Tyr13 was the only aromatic residue in the site studied here, on a DUF2283 domain-containing protein from Corynebacterium. It sat on a strand, in a surface that mixed small and aliphatic side chains with many acidic ones. The binder was a nanobody, numbered sequentially along its chain like the target. Every structure and every effect on binding described here was predicted by computation, and none was measured.

Target sequence: MNFNYDPEADAAYLAISQSGALPEKQISAITTEGMEGEIEIDVDEDGKVIGIEFVNASLILPADYLRK

Starting nanobody: QVQLQESGGGLVQTGGSLRLSCKASGRTDDIRFMAWSRQAPGKQREFVASIVLLKGNSYYSGSVKGRFTVSRDNAKETVYLQMNDLKPEDSAVYYCAALARSYDEDLPGFVAYWGRGTQVTVSS

This is the structural model for those sequences.
Amino acid sequence: MNFNYDPEADAAYLAISQSGALPEKQISAITTEGMEGEIEIDVDEDGKVIGIEFVNASLILPADYLRK
Amino acid sequence: QVQLQESGGGLVQTGGSLRLSCKASGRTDDIRFMAWSRQAPGKQREFVASIVLLKGNSYYSGSVKGRFTVSRDNAKETVYLQMNDLKPEDSAVYYCAALARSYDEDLPGFVAYWGRGTQVTVSS
Repeated sequence: MNFNYDPEADAAYLAISQSGALPEKQISAITTEGMEGEIEIDVDEDGKVIGIEFVNASLILPADYLRK
Repeated sequence: QVQLQESGGGLVQTGGSLRLSCKASGRTDDIRFMAWSRQAPGKQREFVASIVLLKGNSYYSGSVKGRFTVSRDNAKETVYLQMNDLKPEDSAVYYCAALARSYDEDLPGFVAYWGRGTQVTVSS
């Protein structure tokens, strides 16, 4: 499972596809009250989820997960 | 490739305001969000604010929340950082970043492009 965190931009990405498929669509602005960031989901042309992006990652992911 | 140009830095008194701009050029269609980070001498670069370009949602570090506002141009290649109620601890080089879709099969996710930075100095 490929997880990448950039602390300078406070963004993280969980890659699900190993093939390098490019996103065709994105489910965006996934957030709720009390959540100080958002999740975005990349979907390819076949309707498959290929990645998950975490915006403002330090405020929406557990800190011990980000320390990896 | 994405190129970023920051502008608007300068010298300002405590309590003052500045507005930074960052213009993106090149392959801007792939940019998902843009961010501002800053680096003071002897410190690591730290996150300041971000804006998701598609929906316009914005997020802030705790140290600037309520004082700084990030926004975007509807022409979609410029983001702004409005900095109000500036304090000496806000003095830093401010960098603009664009996080764009990666086309590299070995590096899925995003690629960060960074500008050269603009100096902000807040005097007492």

The starting sequence served as the initial working design. It could not be placed reliably on the target, so its residues had no contacts that could be assigned.

The first variant, Tyr59→Arg/Gly109→Tyr, exchanged a CDR2 ring for a positive charge and added a ring to CDR3. Predicted affinity fell, and the binding position remained uncertain.

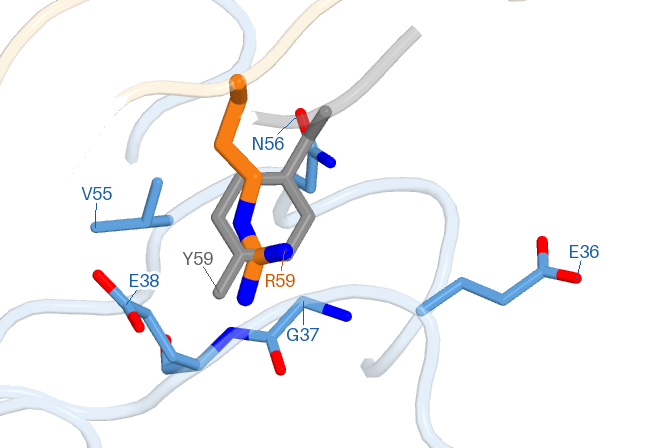
Tyr59→Arg near target Glu36, Glu38 and Val55, with the old side chain gray, the new one orange and target residues blue. The close-ups each come from a single predicted structure, whose polar contacts are dashed; the text counts only contacts that most of the models share.

Tyr59→Arg/Pro108→Tyr moved the added ring one position earlier, in place of a rigid proline. This variant was inferior by the score, with no dependable interface to explain why.

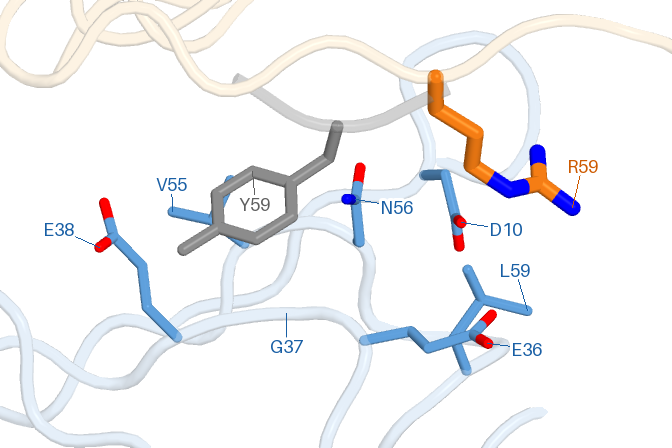
Tyr59→Arg with target Asp10, Glu38 and Val55.

Tyr59→Leu/Phe110→Tyr made the CDR2 position aliphatic and gave a CDR3 ring a hydroxyl. The result was expected to be a weaker binder, and its orientation stayed unresolved.

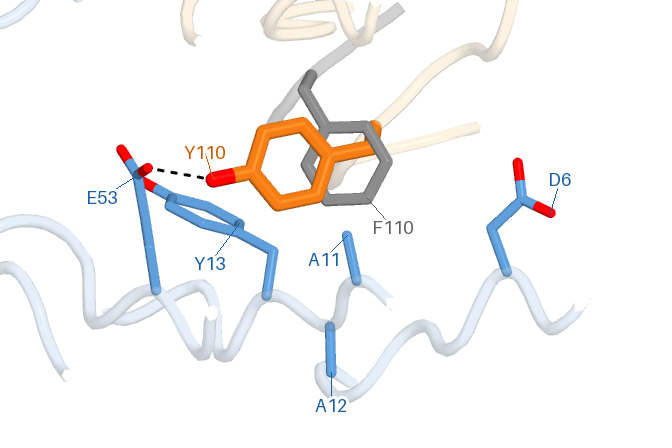
Phe110→Tyr with target Asp6, Tyr13 and Glu53.

Gly109→Ile/Phe110→Met put a branched side chain and a flexible one side by side in CDR3. Predicted affinity decreased, again without a trustworthy complex.

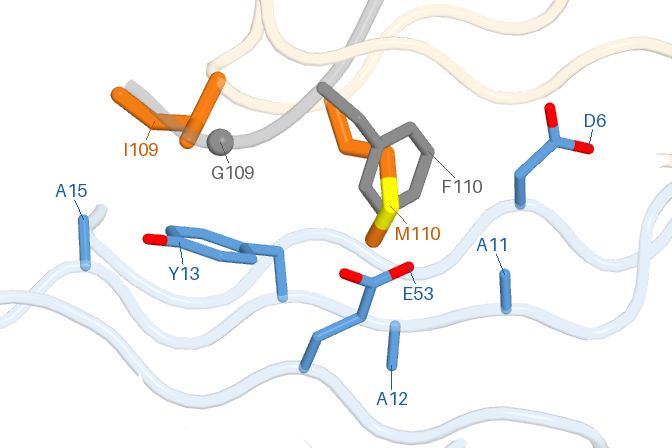
Gly109→Ile/Phe110→Met with target Tyr13, Ala15 and Glu53.

Tyr59→Leu/Gly109→Asp combined the CDR2 leucine with an acid in CDR3. By the score it was inferior. Extra negative charge may have suited the acidic target poorly, though no contacts could confirm this.

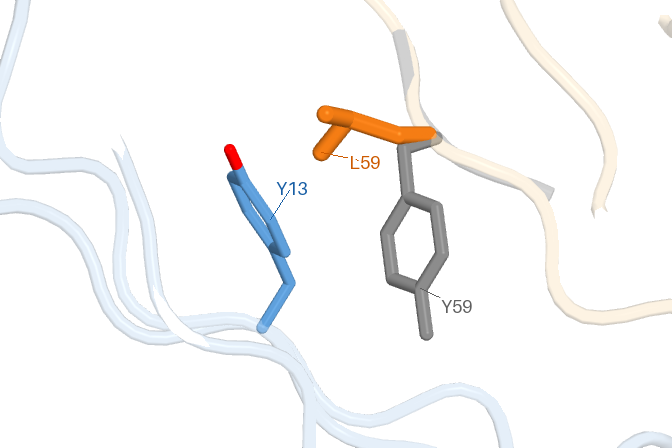
Tyr59→Leu with target Tyr13, the old binder laid onto the new pose.

Tyr103→Leu/Gly109→Glu removed a CDR3 ring and tried a longer acid at 109. Predicted affinity fell, and the nanobody found no clear placement. Each of the four substitutes for Gly109 had now accompanied a decline, perhaps because the loop needed glycine's flexibility, although none was tested alone.

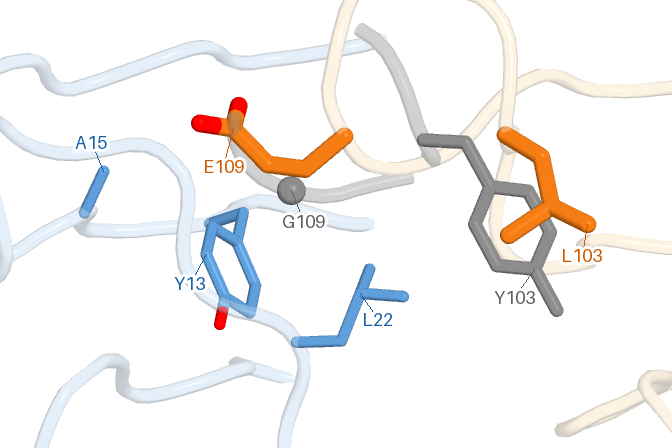
Tyr103→Leu/Gly109→Glu with target Tyr13, Ala15 and Leu22.

Arg32→Lys/Pro108→Leu kept a positive charge in CDR1 while freeing the backbone of CDR3. A weaker binder was expected, and the uncertain model offered no reason.

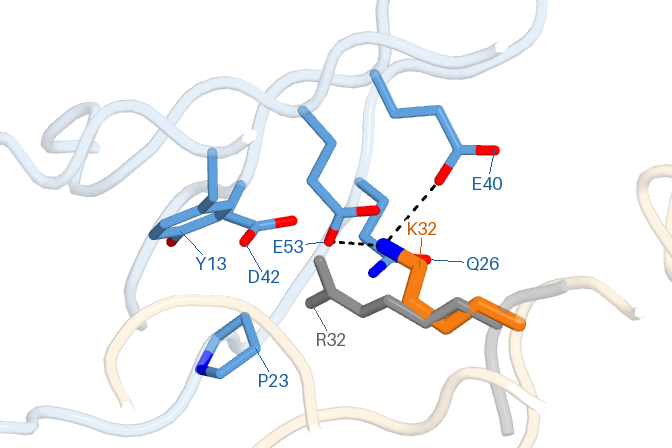
Arg32→Lys with target Gln26, Glu40, Asp42 and Glu53.

Tyr59→Asp/Ser102→Glu added an acid to both CDR2 and CDR3. Predicted affinity decreased. Charge repulsion was plausible, but there was no reliable structure in which to check it.

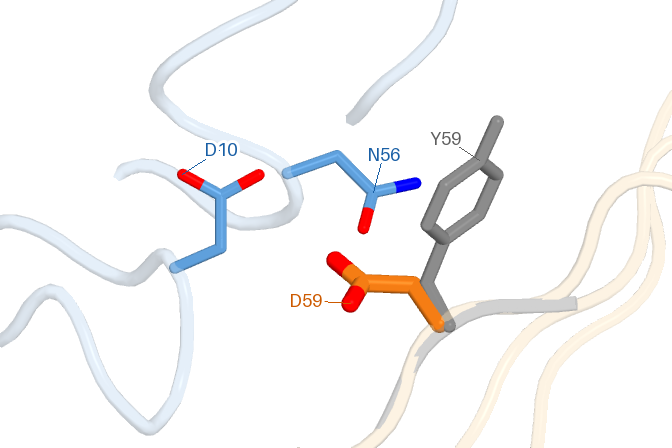
Tyr59→Asp with target Asp10 and Asn56, the old binder laid onto the new pose.

Lys55→Tyr/Glu105→Asn neutralized a base in CDR2 and an acid in CDR3. Predicted affinity was essentially unchanged. Contacts could now be read: the new Tyr55 rested against target Ser28, while Asn105 had no lasting partner. The variant was not kept.

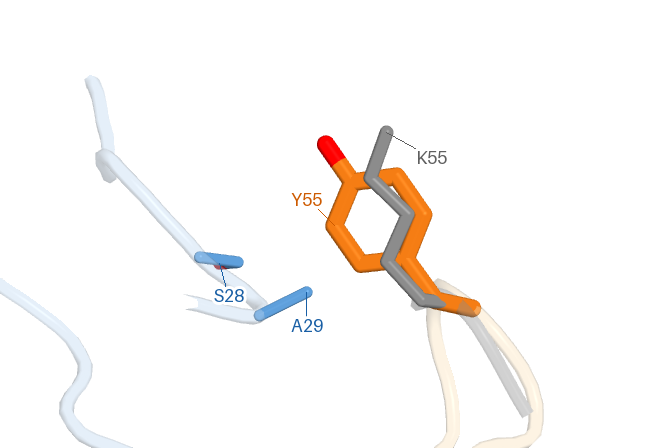
Lys55→Tyr with target Ser28 and Ala29.

Phe33→Leu/Tyr59→Leu replaced rings in CDR1 and CDR2 with leucines. It was inferior by the score, its position on the target was unclear, and the starting sequence remained the working design.

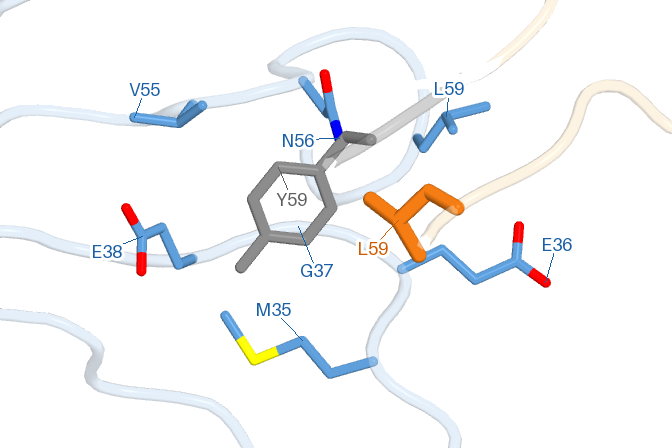
Tyr59→Leu with target Met35, Glu38 and Val55.

Phe33→Leu/Leu99→Ile paired the same CDR1 replacement with a change of branching in CDR3. Predicted affinity rose, and this became the working design. In a now well-defined complex, Leu33 lay against target Val55 and Ile99 against target Ala9. Compact aliphatic groups may have fitted these small hydrophobic partners better, although the credit could not be divided. The contrast with the preceding variant showed that the effect of a pair containing Leu33 depended on its other member.

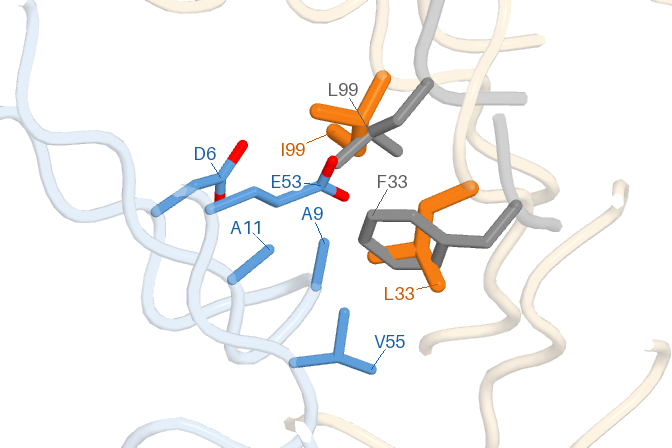
Phe33→Leu/Leu99→Ile with target Ala9, Ala11 and Val55.

Arg101→Gln/Pro108→Tyr altered two CDR3 residues, the arginine having touched target Pro23 and the proline target Asn2 and Ala15. The variant was about level by the score and was set aside. Gln101 still reached Pro23, suggesting that this contact needed no charge. Tyr108 kept only Asn2, and the binder's Tyr59 lost its contact with target Glu36.

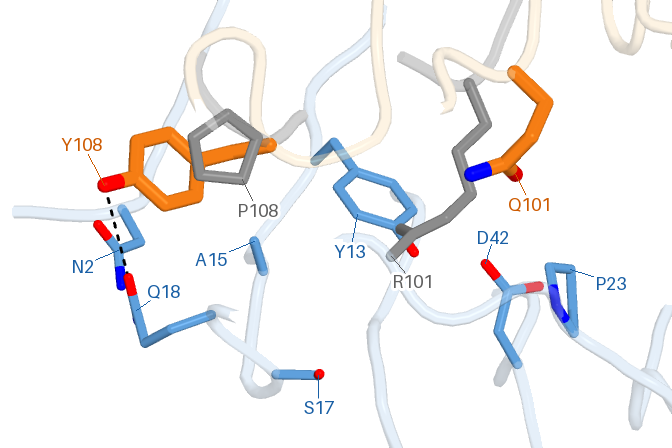
Arg101→Gln/Pro108→Tyr with target Asn2, Ala15 and Pro23.

Tyr59→Asn/Gly109→Ser came next. Tyr59 had spread across target Glu36, Gly37, Glu38, Val55 and Asn56 and hydrogen-bonded to Glu38, whereas Gly109 only grazed target Tyr13 and Ala15. Predicted affinity fell sharply, and the complex lost its defined arrangement. Asparagine probably could not replace a ring that provided both broad packing and a hydroxyl. That reading fitted the earlier declines with arginine, leucine and aspartate at 59, though Ser109 may have contributed.

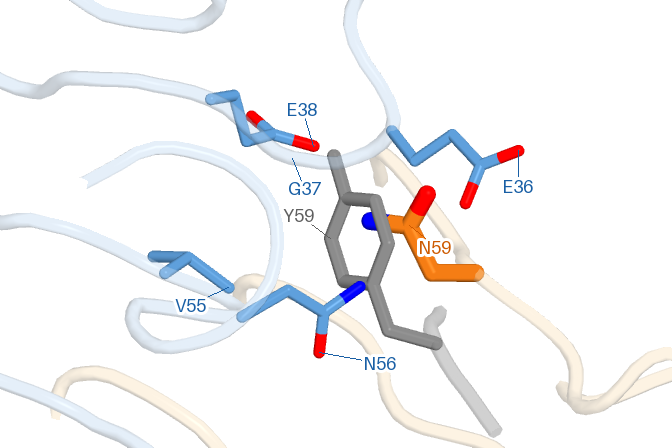
Tyr59→Asn with target Glu36, Gly37, Glu38, Val55 and Asn56.

Arg101→Phe/Tyr103→Phe changed the CDR3 residues that met target Pro23 and Leu22, respectively. Predicted affinity barely moved, and the working design stayed. Phe101 turned to target Tyr13, and Phe103 covered both Leu22 and Pro23. Hydrophobic contact was thus rearranged without net benefit, and the hydroxyl at 103 seemed dispensable in this setting.

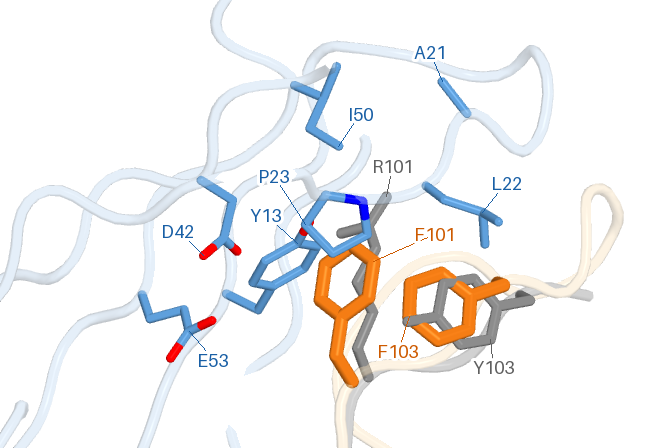
Arg101→Phe/Tyr103→Phe with target Tyr13, Leu22 and Pro23.

Asn57→Tyr/Asp104→Leu replaced a CDR2 amide that hydrogen-bonded to target Glu38 and a CDR3 acid with no consistent partner. The variant was expected to be a weaker binder and could no longer be placed with confidence. Tyrosine may have been too bulky to reproduce the asparagine's bond, or Asp104 may have helped shape its loop.

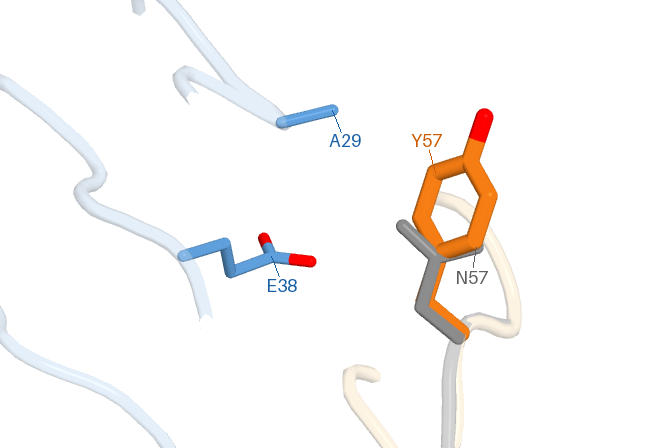
Asn57→Tyr with target Ala29 and Glu38.

Arg101→Val/Phe110→His acted on the arginine beside target Pro23 and the CDR3 ring lying over target Ala11, Ala12 and Tyr13. Predicted affinity increased greatly, and both replacements entered the working design. Val101 packed against Tyr13. His110 kept the phenylalanine's contacts and added packing and a hydrogen bond with target Glu53. Elsewhere, the binder's Arg32 settled against Glu53, its Tyr103 bonded to target Asp42 and touched Ile50, and its Leu33 left target Val55.

Histidine plausibly suited this border between hydrophobic and acidic surface because it is a flat ring with a donor close in. Tyrosine, whose donor lies farther out, and methionine, which lacks one, had appeared in poorer variants on the starting sequence. Reaching Tyr13 from 101 had brought no gain in the phenylalanine variant, but valine's smaller size could have mattered, so neither replacement could claim the gain alone.

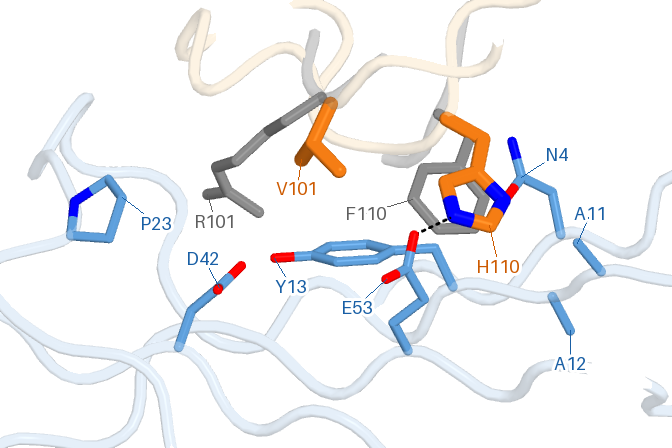
Arg101→Val/Phe110→His with target Ala11, Ala12, Tyr13 and Glu53.

Leu54→Lys/Pro108→Leu changed a CDR2 leucine that brushed target Gln26 and Ser28, and the proline resting on target Ala15. It was superior by the score and became the working design. Lys54 remained peripheral, while Leu108 packed against target Tyr13 and Ile50. The binder's Tyr103 gave up target Pro23, Asp42 and Ile50, moving against Gly20 and Ala21 and hydrogen-bonding to their backbone.

Leucine may have filled a hydrophobic patch that proline could not reach, and lysine may have complemented the target's overall negative charge. Leu108 had earlier been part of a poorer variant, with Lys32 on the starting sequence, so any benefit probably depended on its surroundings.

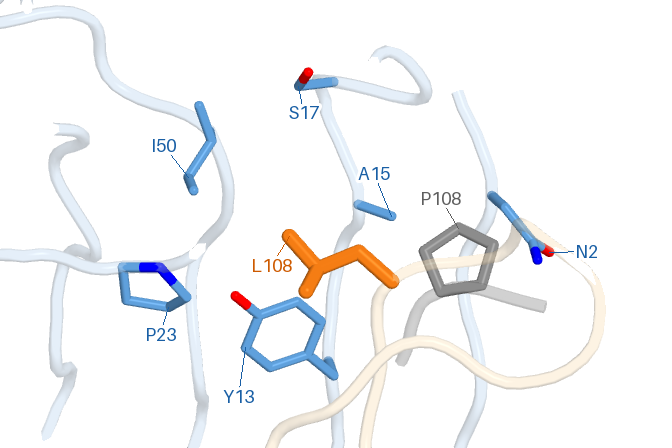
Pro108→Leu with target Tyr13, Ala15 and Ile50.

Val52→Gly/Tyr103→Phe removed a CDR2 side chain packed against target Glu38 and Val55, along with the hydroxyl of the tyrosine that lay along target Gly20, Ala21 and Leu22 and bonded to the backbone there. The variant was expected to be a much weaker binder. Gly52 made no stable contact, and Phe103 shifted to target Pro23 and Ile50. The binder's Leu108 traded Ile50 for Ala15, and its Arg32 stopped packing on Glu53. New contacts from binder Lys54 to target Gln26 and binder Lys55 to target Ala29 did not compensate.

Because Phe103 had been tolerated before, the gap left by valine was a likely cause. However, the tyrosine had since acquired its backbone bonds, so both losses may have counted.

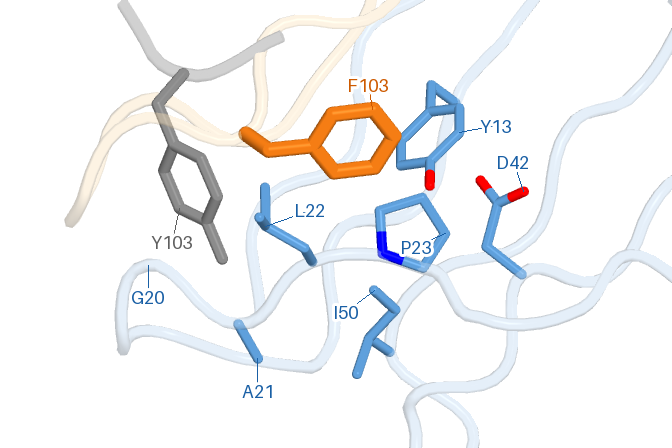
Tyr103→Phe with target Gly20, Ala21, Pro23 and Ile50.

Arg32→Lys/Asn57→Asp made two chemically modest replacements. Arg32 had formed salt bridges with target Asp42 and Glu53 and packed against Gln26 and Glu53, while Asn57 hydrogen-bonded to target Glu38. Predicted affinity decreased steeply, and the variant was dropped. Lys32 retained only the bridge to Asp42, and Asp57 pressed a negative charge against Glu38. The binder's Val52 lost Glu38 too, although His110 gained packing and a hydrogen bond with target Asp6. Lysine's single amino group apparently could not span two acids as arginine had, and aspartate probably turned an attraction into a repulsion.

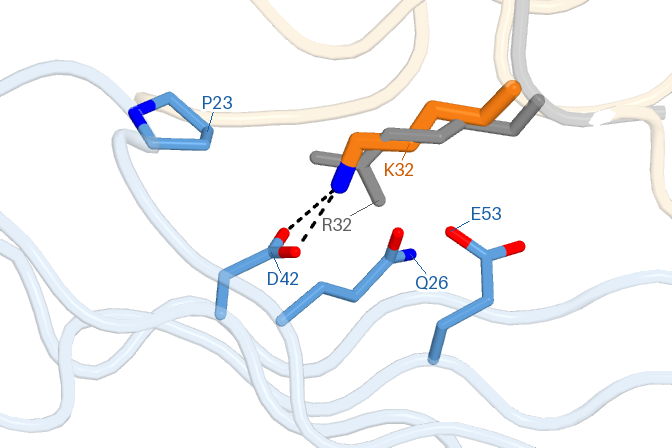
Arg32→Lys with target Gln26, Asp42 and Glu53.

The best design overall carried Phe33→Leu/Leu54→Lys/Leu99→Ile/Arg101→Val/Pro108→Leu/Phe110→His. It had a confidently modelled interface and was expected to be a far stronger binder than the starting nanobody.

Final nanobody: QVQLQESGGGLVQTGGSLRLSCKASGRTDDIRLMAWSRQAPGKQREFVASIVLKKGNSYYSGSVKGRFTVSRDNAKETVYLQMNDLKPEDSAVYYCAAIAVSYDEDLLGHVAYWGRGTQVTVSS

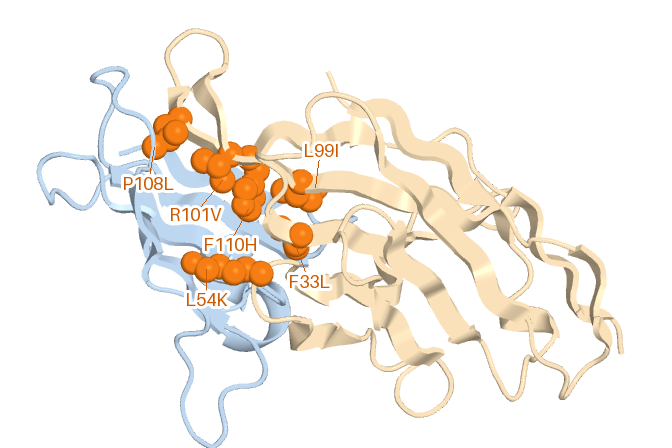
The whole final complex, with the target pale blue, the binder pale orange and side chains that differ from the start as orange spheres.

The predictions favored a binder that surrounded target Tyr13 with moderately sized side chains and met the nearby acids with hydrogen-bond donors or positive charge. In CDR3, that meant Val101 and Leu108 against Tyr13, with the leucine also reaching target Ile50, and His110 both covering Tyr13 and bonding to target Glu53. Tyr103 held the backbone of target Gly20 and Ala21, and Ile99 covered target Ala9. In CDR1, arginine at 32 bridged target Asp42 and Glu53. In CDR2, the preferred residues around target Glu38 and Val55 were a branched hydrophobe at 52, a neutral amide at 57 and tyrosine at 59. Framework Arg45, Phe47 and Trp114 packed against target Glu8 but were never varied.

The predictions disfavored replacing the binder's Tyr59 or Gly109, shortening Arg32 to lysine, removing the side chain at 52, and putting bulk or an acid at 57, beside target Glu38. Since every replacement was made as part of a pair, these preferences were inferences from combined results.